Substitutions in a nanobody against a class I cytochrome c

The starting design was a 115-residue nanobody (VHH), modelled with all three CDR loops against a class I cytochrome c from Pseudomonadota.

Target sequence: MTKGHRALLAAAAAAMLSLPGLAQAGCASGDFTAAQAATGQTLYDANCAACHMTNLSGGSGPALGGAKFKSYLEFTKITGAQLLAFIKSQMPYQAPGSLKSAEYDAIFAHILQQNGYPSGSTKLDAETASCIKMLPYPGKS

Starting nanobody: QLQLVESGGGLVQAGGSMRLSCAASRNIFGYEVGWHRQAPGKQRELVAKILLSVTDYADSVKGRFTISRDNTKNTVYLQMNSLKVEDTAVYYCAARLYMFPKEYWGQGTQVTVSS

Predicted starting complex, target first:
């Protein structure tokens, strides 16, 4: 019985690591994991969409995507870490801080994904959020 | 449910300085906070406001007043320099979560500038 699942993966990983000049201290690949964003979509729909809409367009709460969100980011210069901390401390509006920390991380990952921020191997949390650059805005507006 | 308490007012001579404090009962990160004043017989007017690092001032106080915030103390400050008799008023702190309509107000602190 043959188990051929080893050499190709190692070669691909090595090739990606051989690019000099791409070193970034303290920040890994992507802003969140795809798994976090998937969990975050479910949590967003249950806890946030009543005010912010399923498509992030806003309603009784502000838009969390598109041109209005881009304008908010450019006006405030808010960092990824600050925005995550804001969401954790002030949302949901009727019950601020009522979710678990990891649930907020997943919700933020969903918001980031819907706005075109890159996913990768970095698990989003309060520590890794300091690496997220909200600007330039990557989404379509 | 958000309480704001102003302090630091009192009597000061013209040309002097004074710092007002607006202490919030809880975390106000993401709130737009403003200082307003009402002189005797006049309408209340905005003096300064702050949202995150963005500030704005009334023309009458530009270059003399500075609004700042200390998030670790849930407190917003108004540093008032080169005070004039015309700055005599009750000063109020007001806060609202940006883009939401509910506004919270303090009870005010008297500032009196004597000549």
């Amino acid at each position: 019985m043959t188990k051929g699942h080893r050499a190709l993966l190692a070669a691909a990983a090595a090739a990606m690591l051989s690019l000099p000049g791409l070193a970034q201290a303290g920040c890994a690949s992507g802003d969140f994991t795809a798994a976090q964003a998937a969990t975050g979509q479910t949590l967003y729909d249950a806890n946030c969409a009543a005010c912010h809409m399923t498509n992030l367009s806003g309603g009784s709460g502000p838009a969390l995507g598109g041109a209005k969100f881009k304008s908010y980011l450019e006006f405030t210069k808010i960092t990824g870490a600050q925005l995550l901390a804001f969401i954790k401390s002030q949302m949901p509006y009727q019950a601020p801080g009522s979710l678990k920390s990891a649930e907020y991380d997943a919700i933020f990952a969903h918001i980031l994904q819907q706005n075109g921020y890159p996913s990768g191997s970095t698990k989003l949390d309060a520590e890794t959020a300091s690496c997220i650059k909200m600007l330039p805005y990557p989404g379509k507006s | 449910q958000l309480q704001l308490v102003e302090s630091g007012g009192g009597l000061v001579q013209a040309g002097g300085s004074m710092r007002l404090s607006c202490a919030a009962s809880r975390n106000i990160f993401g709130y737009e906070v403003g200082w307003h004043r009402q002189a005797p017989g006049k309408q209340r007017e905005l003096v300064a406001k702050i949202l995150l690092s963005v500030t704005d001032y009334a023309d009458s106080v530009k270059g003399r007043f500075t609004i700042s915030r200390d998030n670790t103390k849930n407190t917003v400050y108004l540093q008032m320099n080169s005070l004039k008799v015309e700055d005599t008023a009750v000063y109020y702190c007001a806060a609202r979560l940006y883009m939401f309509p509910k506004e919270y107000w303090g009870q005010g602190t008297q500032v009196t500038v004597s000549s």

All structures and effects here came from computation, with no experimental confirmation. Numbering is sequential along each chain and follows no antibody scheme.

In CDR1, Phe29 lay against target Gln82, Ala85 and Phe86. Target Gln90 made backbone hydrogen bonds with the binder's Asn27 and Phe29 and touched its Tyr31. In CDR2, Leu51 and Val54 met target Phe75, while Leu52 met target Thr76 and Ile78. In CDR3, Leu97 rested on target Phe86 and Tyr93, Tyr98 on target Tyr72, and Met99 on target Pro62. The binder's Phe100 sat among target loop residues Gly61, Pro62, Met91 and Tyr93.

1. For Asn27 to Gln in CDR1, the prediction was weaker binding. Asn27 had made a backbone hydrogen bond to target Gln90. Gln offers the same amide one carbon farther out, but the mutant could not be placed reliably, so the cause stayed unclear.

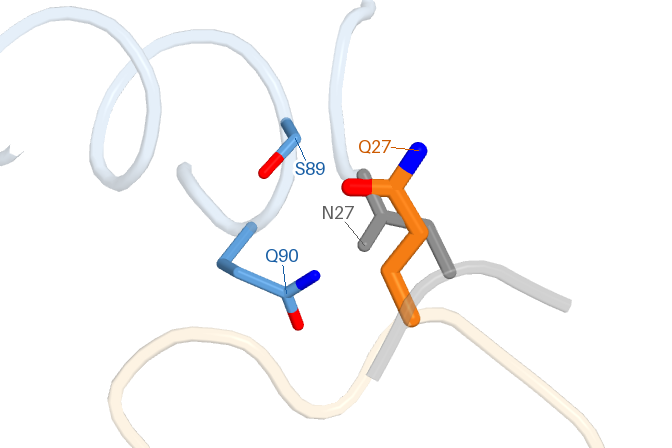
Asn27 to Gln near target Ser89 and Gln90, with the old side chain gray, the new one orange and target residues blue. These views use one predicted model apiece and draw its polar contacts as dashes; the text follows the consensus of the predictions, so the two can differ.

2. The binder with Ile28 to Val in CDR1 was predicted to match the starting design. Either side chain only grazed target Gln90, so the lost carbon probably did little. Binder Val54 gained contact with target Thr76, without evident benefit, and Ile28 stayed.

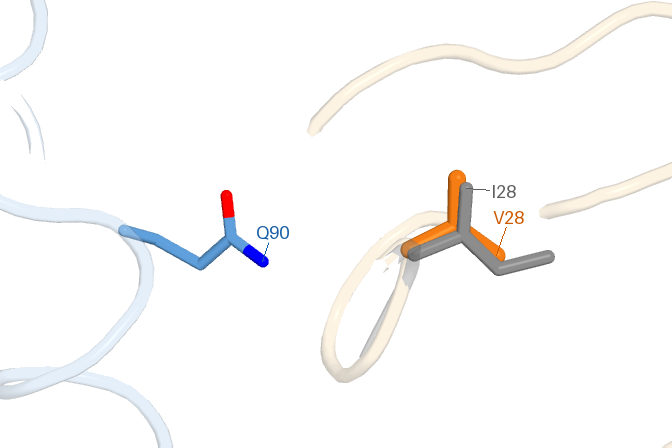
Ile28 to Val beside target Gln90.

3. Phe100 to Trp in CDR3 gave a binder expected to bind far more strongly than the start. Trp kept the contacts of Phe and also reached target Cys51 and His52, while binder Leu97 picked up target Gln90. The larger ring system probably filled this site more completely. This mutant became the best design so far.

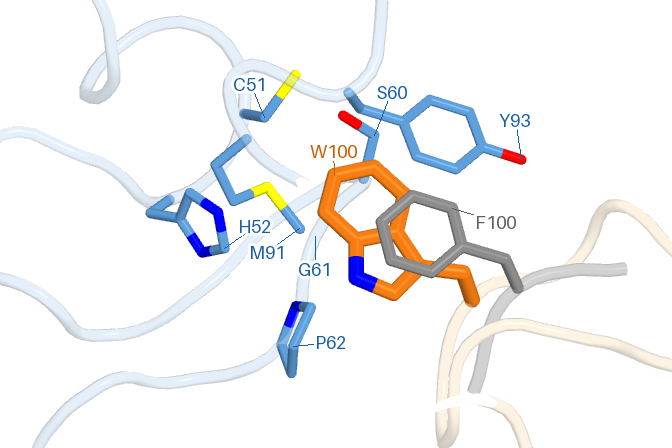
Phe100 to Trp among target Cys51, His52, Gly61, Pro62, Met91 and Tyr93.

4. When Arg26 to Asn was introduced into CDR1 of that design, predicted binding declined sharply. Arg26 had hydrogen-bonded to target Gln90, whereas Asn, presumably too short, made no lasting contact. A new hydrogen bond from binder Asn27 to target Ser89 did not compensate, and Arg26 was kept.

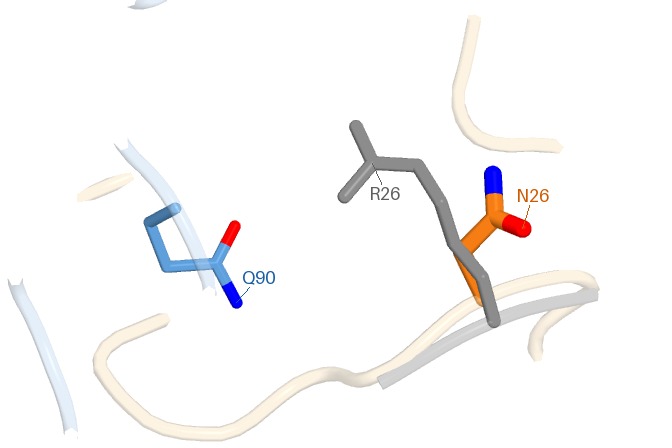
Arg26 to Asn near target Gln90.

5. Between the best design so far and its Trp100 to Ile mutant, the prediction favored the former by a wide margin. No reliable placement emerged for the mutant. A short, branched side chain probably could not span the site from target Cys51 to Tyr93 as Trp had.

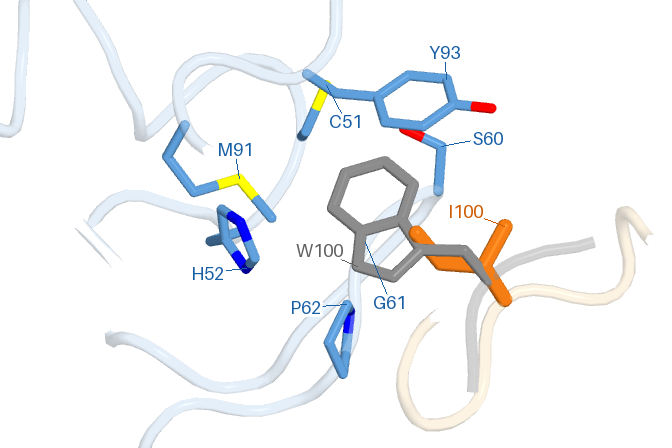
Trp100 to Ile with target Cys51, His52, Pro62, Met91 and Tyr93.

6. The call for Leu97 to Trp in CDR3 was a large drop in predicted binding. Leu had touched target Phe86, Gln90 and Tyr93, while Trp met target Pro62, Tyr72 and Phe86, and the nanobody shifted. Binder Gln1 and Arg26 gained contact with target Tyr93, but the binder lost the Phe29 hydrogen bond and the packing of Tyr31 and Met99. The ring seemed too bulky for the original fit, and Leu97 stayed.

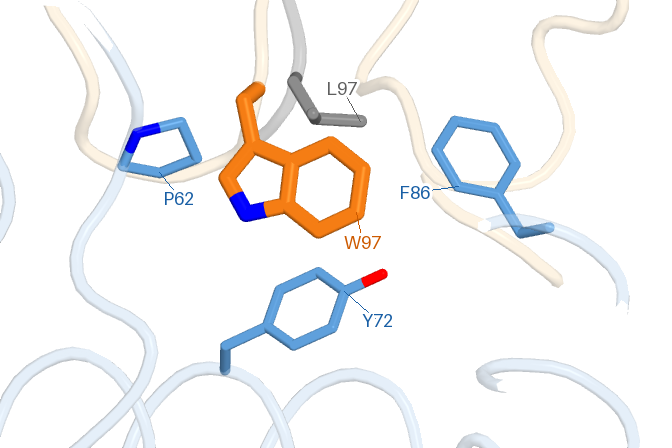
Leu97 to Trp with target Pro62, Tyr72 and Phe86, the old binder laid onto the new pose.

7. The binder with Trp100 to Met fell far short of the best design so far in modelled binding. Its position on the target was uncertain. Met is long and hydrophobic, but it lacks the broad, flat face that probably let Trp cover both the target loops and target Cys51 and His52. Trp100 remained.

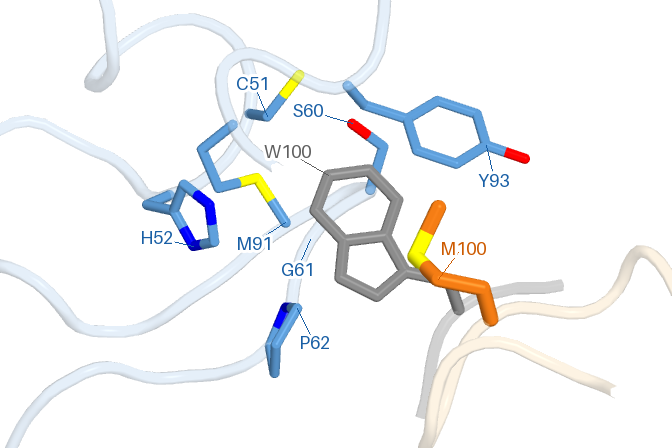
Trp100 to Met with target Cys51, His52, Pro62, Met91 and Tyr93.

8. Leu52 to Asn in CDR2 gave a binder computed to bind far more weakly. Leu had lain against target Thr76 and Ile78, and the mutant yielded no trustworthy complex. Since Asn is not much smaller, its polarity was the likely problem on this largely nonpolar patch. Leu52 was kept.

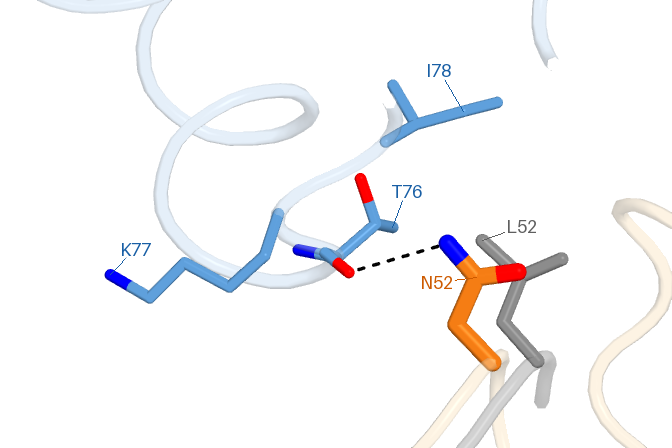
Leu52 to Asn beside target Thr76, Lys77 and Ile78.

9. When Leu51 to Ser was introduced into CDR2, predicted binding fell steeply. In the best design so far, Leu51 covered target Phe75 and Thr76. The mutant could not be positioned with confidence, but a small hydroxyl side chain would plausibly leave that aromatic ring uncovered. Leu51 stayed.

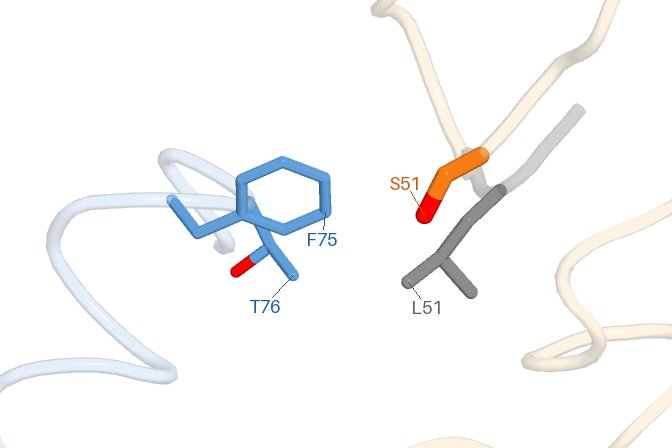
Leu51 to Ser beside target Phe75 and Thr76.

10. Of the best design so far and its Met99 to Gly mutant in CDR3, the mutant was the better predicted binder. Met had rested on target Pro62, whereas Gly only brushed target Ser60 and Pro62. However, the binder's neighboring Trp100 gained contact with target Ser60. Less bulk or a freer backbone may have let the ring settle in. Gly99 was carried forward.

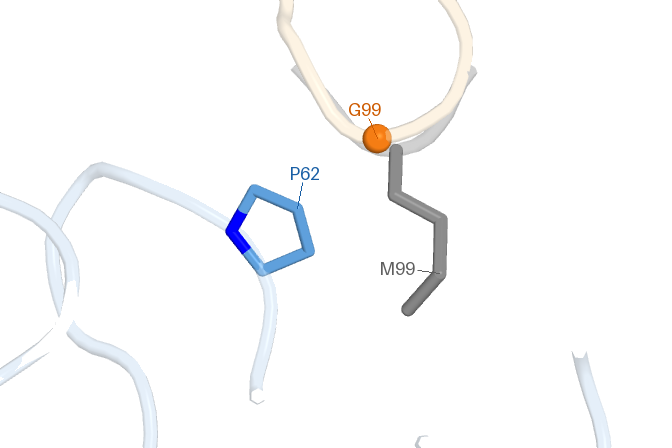
Met99 to Gly near target Pro62.

11. For Tyr31 to Trp in CDR1, predicted binding went up. Tyr had simply leaned on target Gln90, while Trp kept that contact and added a hydrogen bond to it. An indole NH can donate to a carbonyl oxygen, which may explain the gain. Trp31 joined the best design so far.

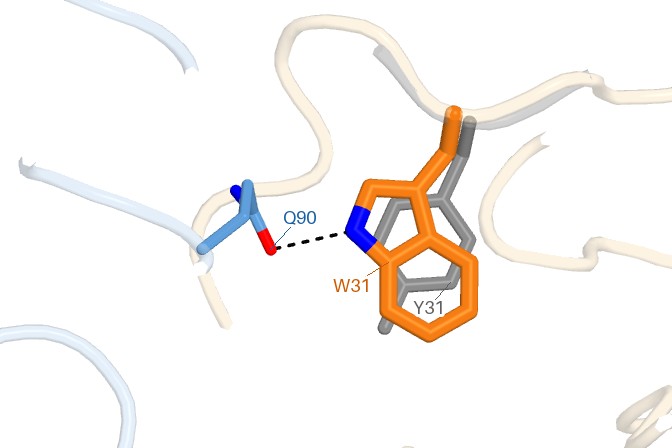
Tyr31 to Trp beside target Gln90.

12. The binder with Asp56 to Glu in CDR2 was expected to bind about as well as the best design so far. Neither residue held a contact with the target, and the charge was unchanged. The substitution was not kept.

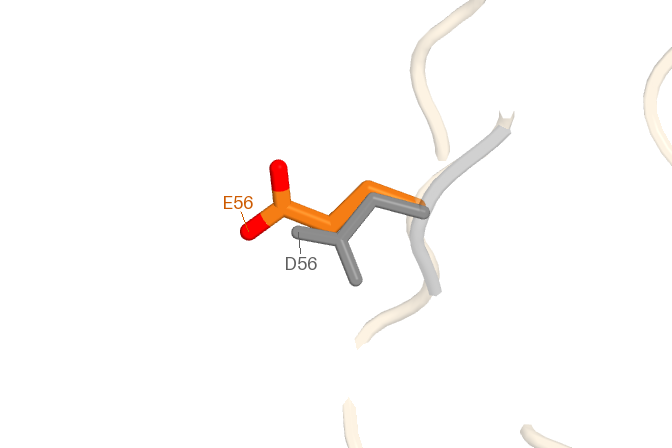
Asp56 to Glu, with no target residue close enough to draw.

13. Thr55 to Ile in CDR2 gave a binder of about the same computed strength. Neither side chain engaged the target consistently, so the added hydrophobic surface apparently had nothing to cover. Thr55 remained.

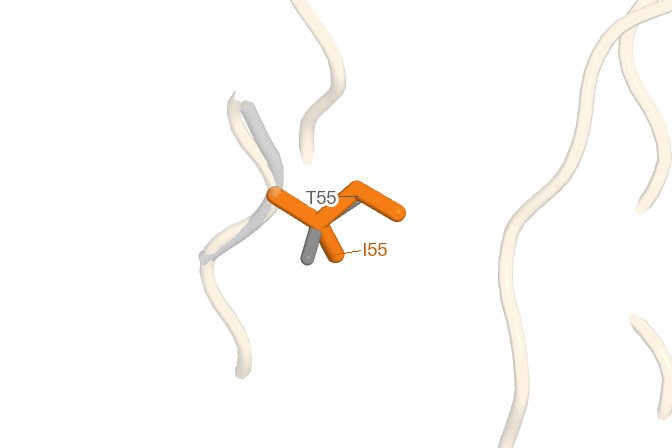
Thr55 to Ile, with no target residue within drawing range.

14. When Pro101 to Lys was introduced into CDR3, predicted binding held steady. Neither residue made a stable target contact, despite being next to the binder's Trp100. Binder Trp31 lost its packing against target Gln90 at no evident cost. Pro101 was retained.

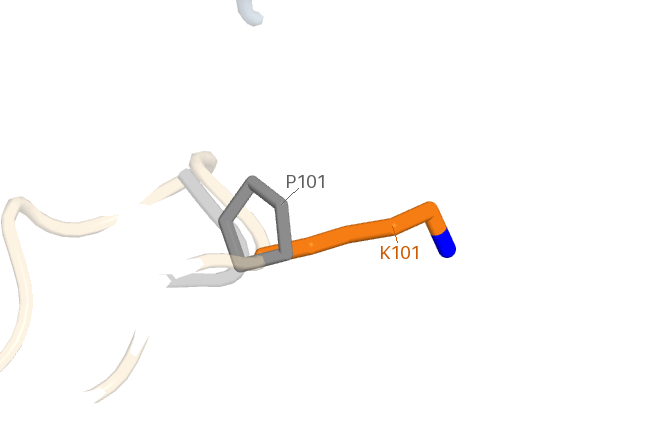
Pro101 to Lys, with no target residue near enough to show.

15. Between the best design so far and its Gly30 to Phe mutant in CDR1, the former was by far the better predicted binder. Gly had only skimmed target Phe86. The new ring lay against target Gln82, Ala85 and Phe86, but binder Phe29 lost exactly those contacts. It appeared to displace a better-placed neighbor, and Gly30 stayed.

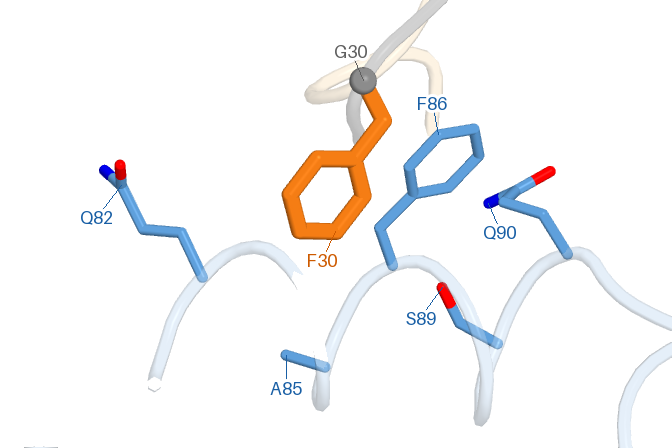
Gly30 to Phe with target Gln82, Ala85, Phe86, Ser89 and Gln90.

16. The call for Gly30 to Glu was much weaker predicted binding. Glu made fuller contact with target Phe86 than Gly had, yet binder Phe29 again lost its packing on the helix. That an acid and an aromatic did the same thing suggested little room for a side chain, or a backbone shape that needs glycine. Gly30 was kept.

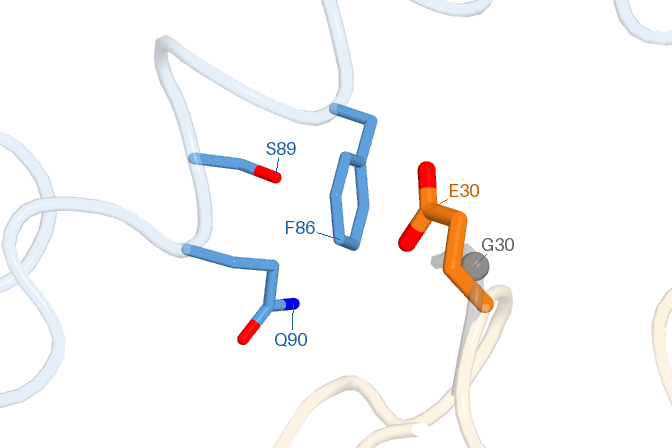
Gly30 to Glu with target Phe86, Ser89 and Gln90.

17. The binder with Asn27 to Leu in CDR1 was predicted to underperform the best design so far. The backbone hydrogen bond to target Gln90 survived, but binder Phe29 lost touch with target Ala85. Since Gln had also fared worse here, Asn may help to shape the loop, and it was retained.

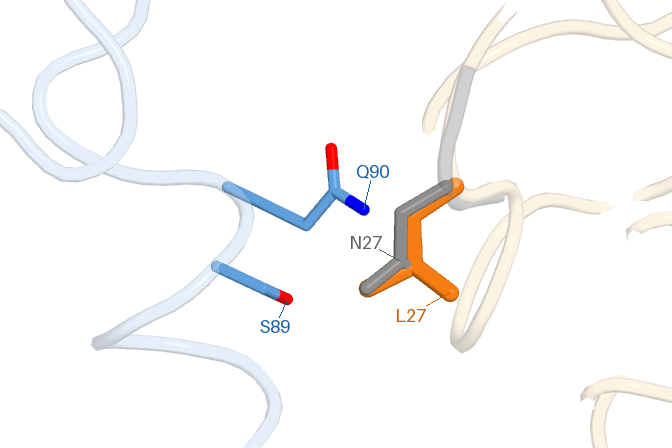
Asn27 to Leu near target Ser89 and Gln90.

The best design overall was mutant 11, combining Phe100 to Trp, Met99 to Gly and Tyr31 to Trp. It was predicted to bind far better than the start, and its interface was modelled with confidence.

Final nanobody: QLQLVESGGGLVQAGGSMRLSCAASRNIFGWEVGWHRQAPGKQRELVAKILLSVTDYADSVKGRFTISRDNTKNTVYLQMNSLKVEDTAVYYCAARLYGWPKEYWGQGTQVTVSS

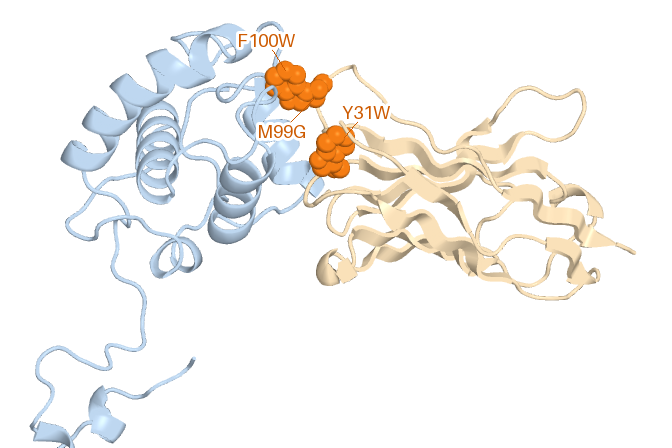
The whole final complex, with the target pale blue, the binder pale orange, and the binder's Trp31, Gly99 and Trp100 marked as orange spheres.

For this target, the predictions favor a large aromatic at binder position 100, facing the site around target Cys51, Pro62, Met91 and Tyr93. Trp ranked far above Phe, Ile and Met, and did better with Gly than with Met at binder position 99. They also favor nonpolar side chains at binder positions 51 and 52, where leucines covered target Phe75, Thr76 and Ile78, and the moderate size of Leu at binder position 97. The binder's Val54 and Tyr98 added packing but were not varied.

In CDR1, the favored arrangement surrounds target Gln90 with hydrogen bonds from the binder's Arg26 and Trp31, plus backbone bonds from its Asn27 and Phe29. Binder Gly30 appears to let Phe29 lie on the target helix.

The predictions argue against polar replacements for the CDR2 leucines, extra bulk at binder positions 30 and 97, shortening binder Arg26 and replacing binder Asn27. The substitutions tried at binder positions 55, 56 and 101, which had no lasting target contact, made little predicted difference.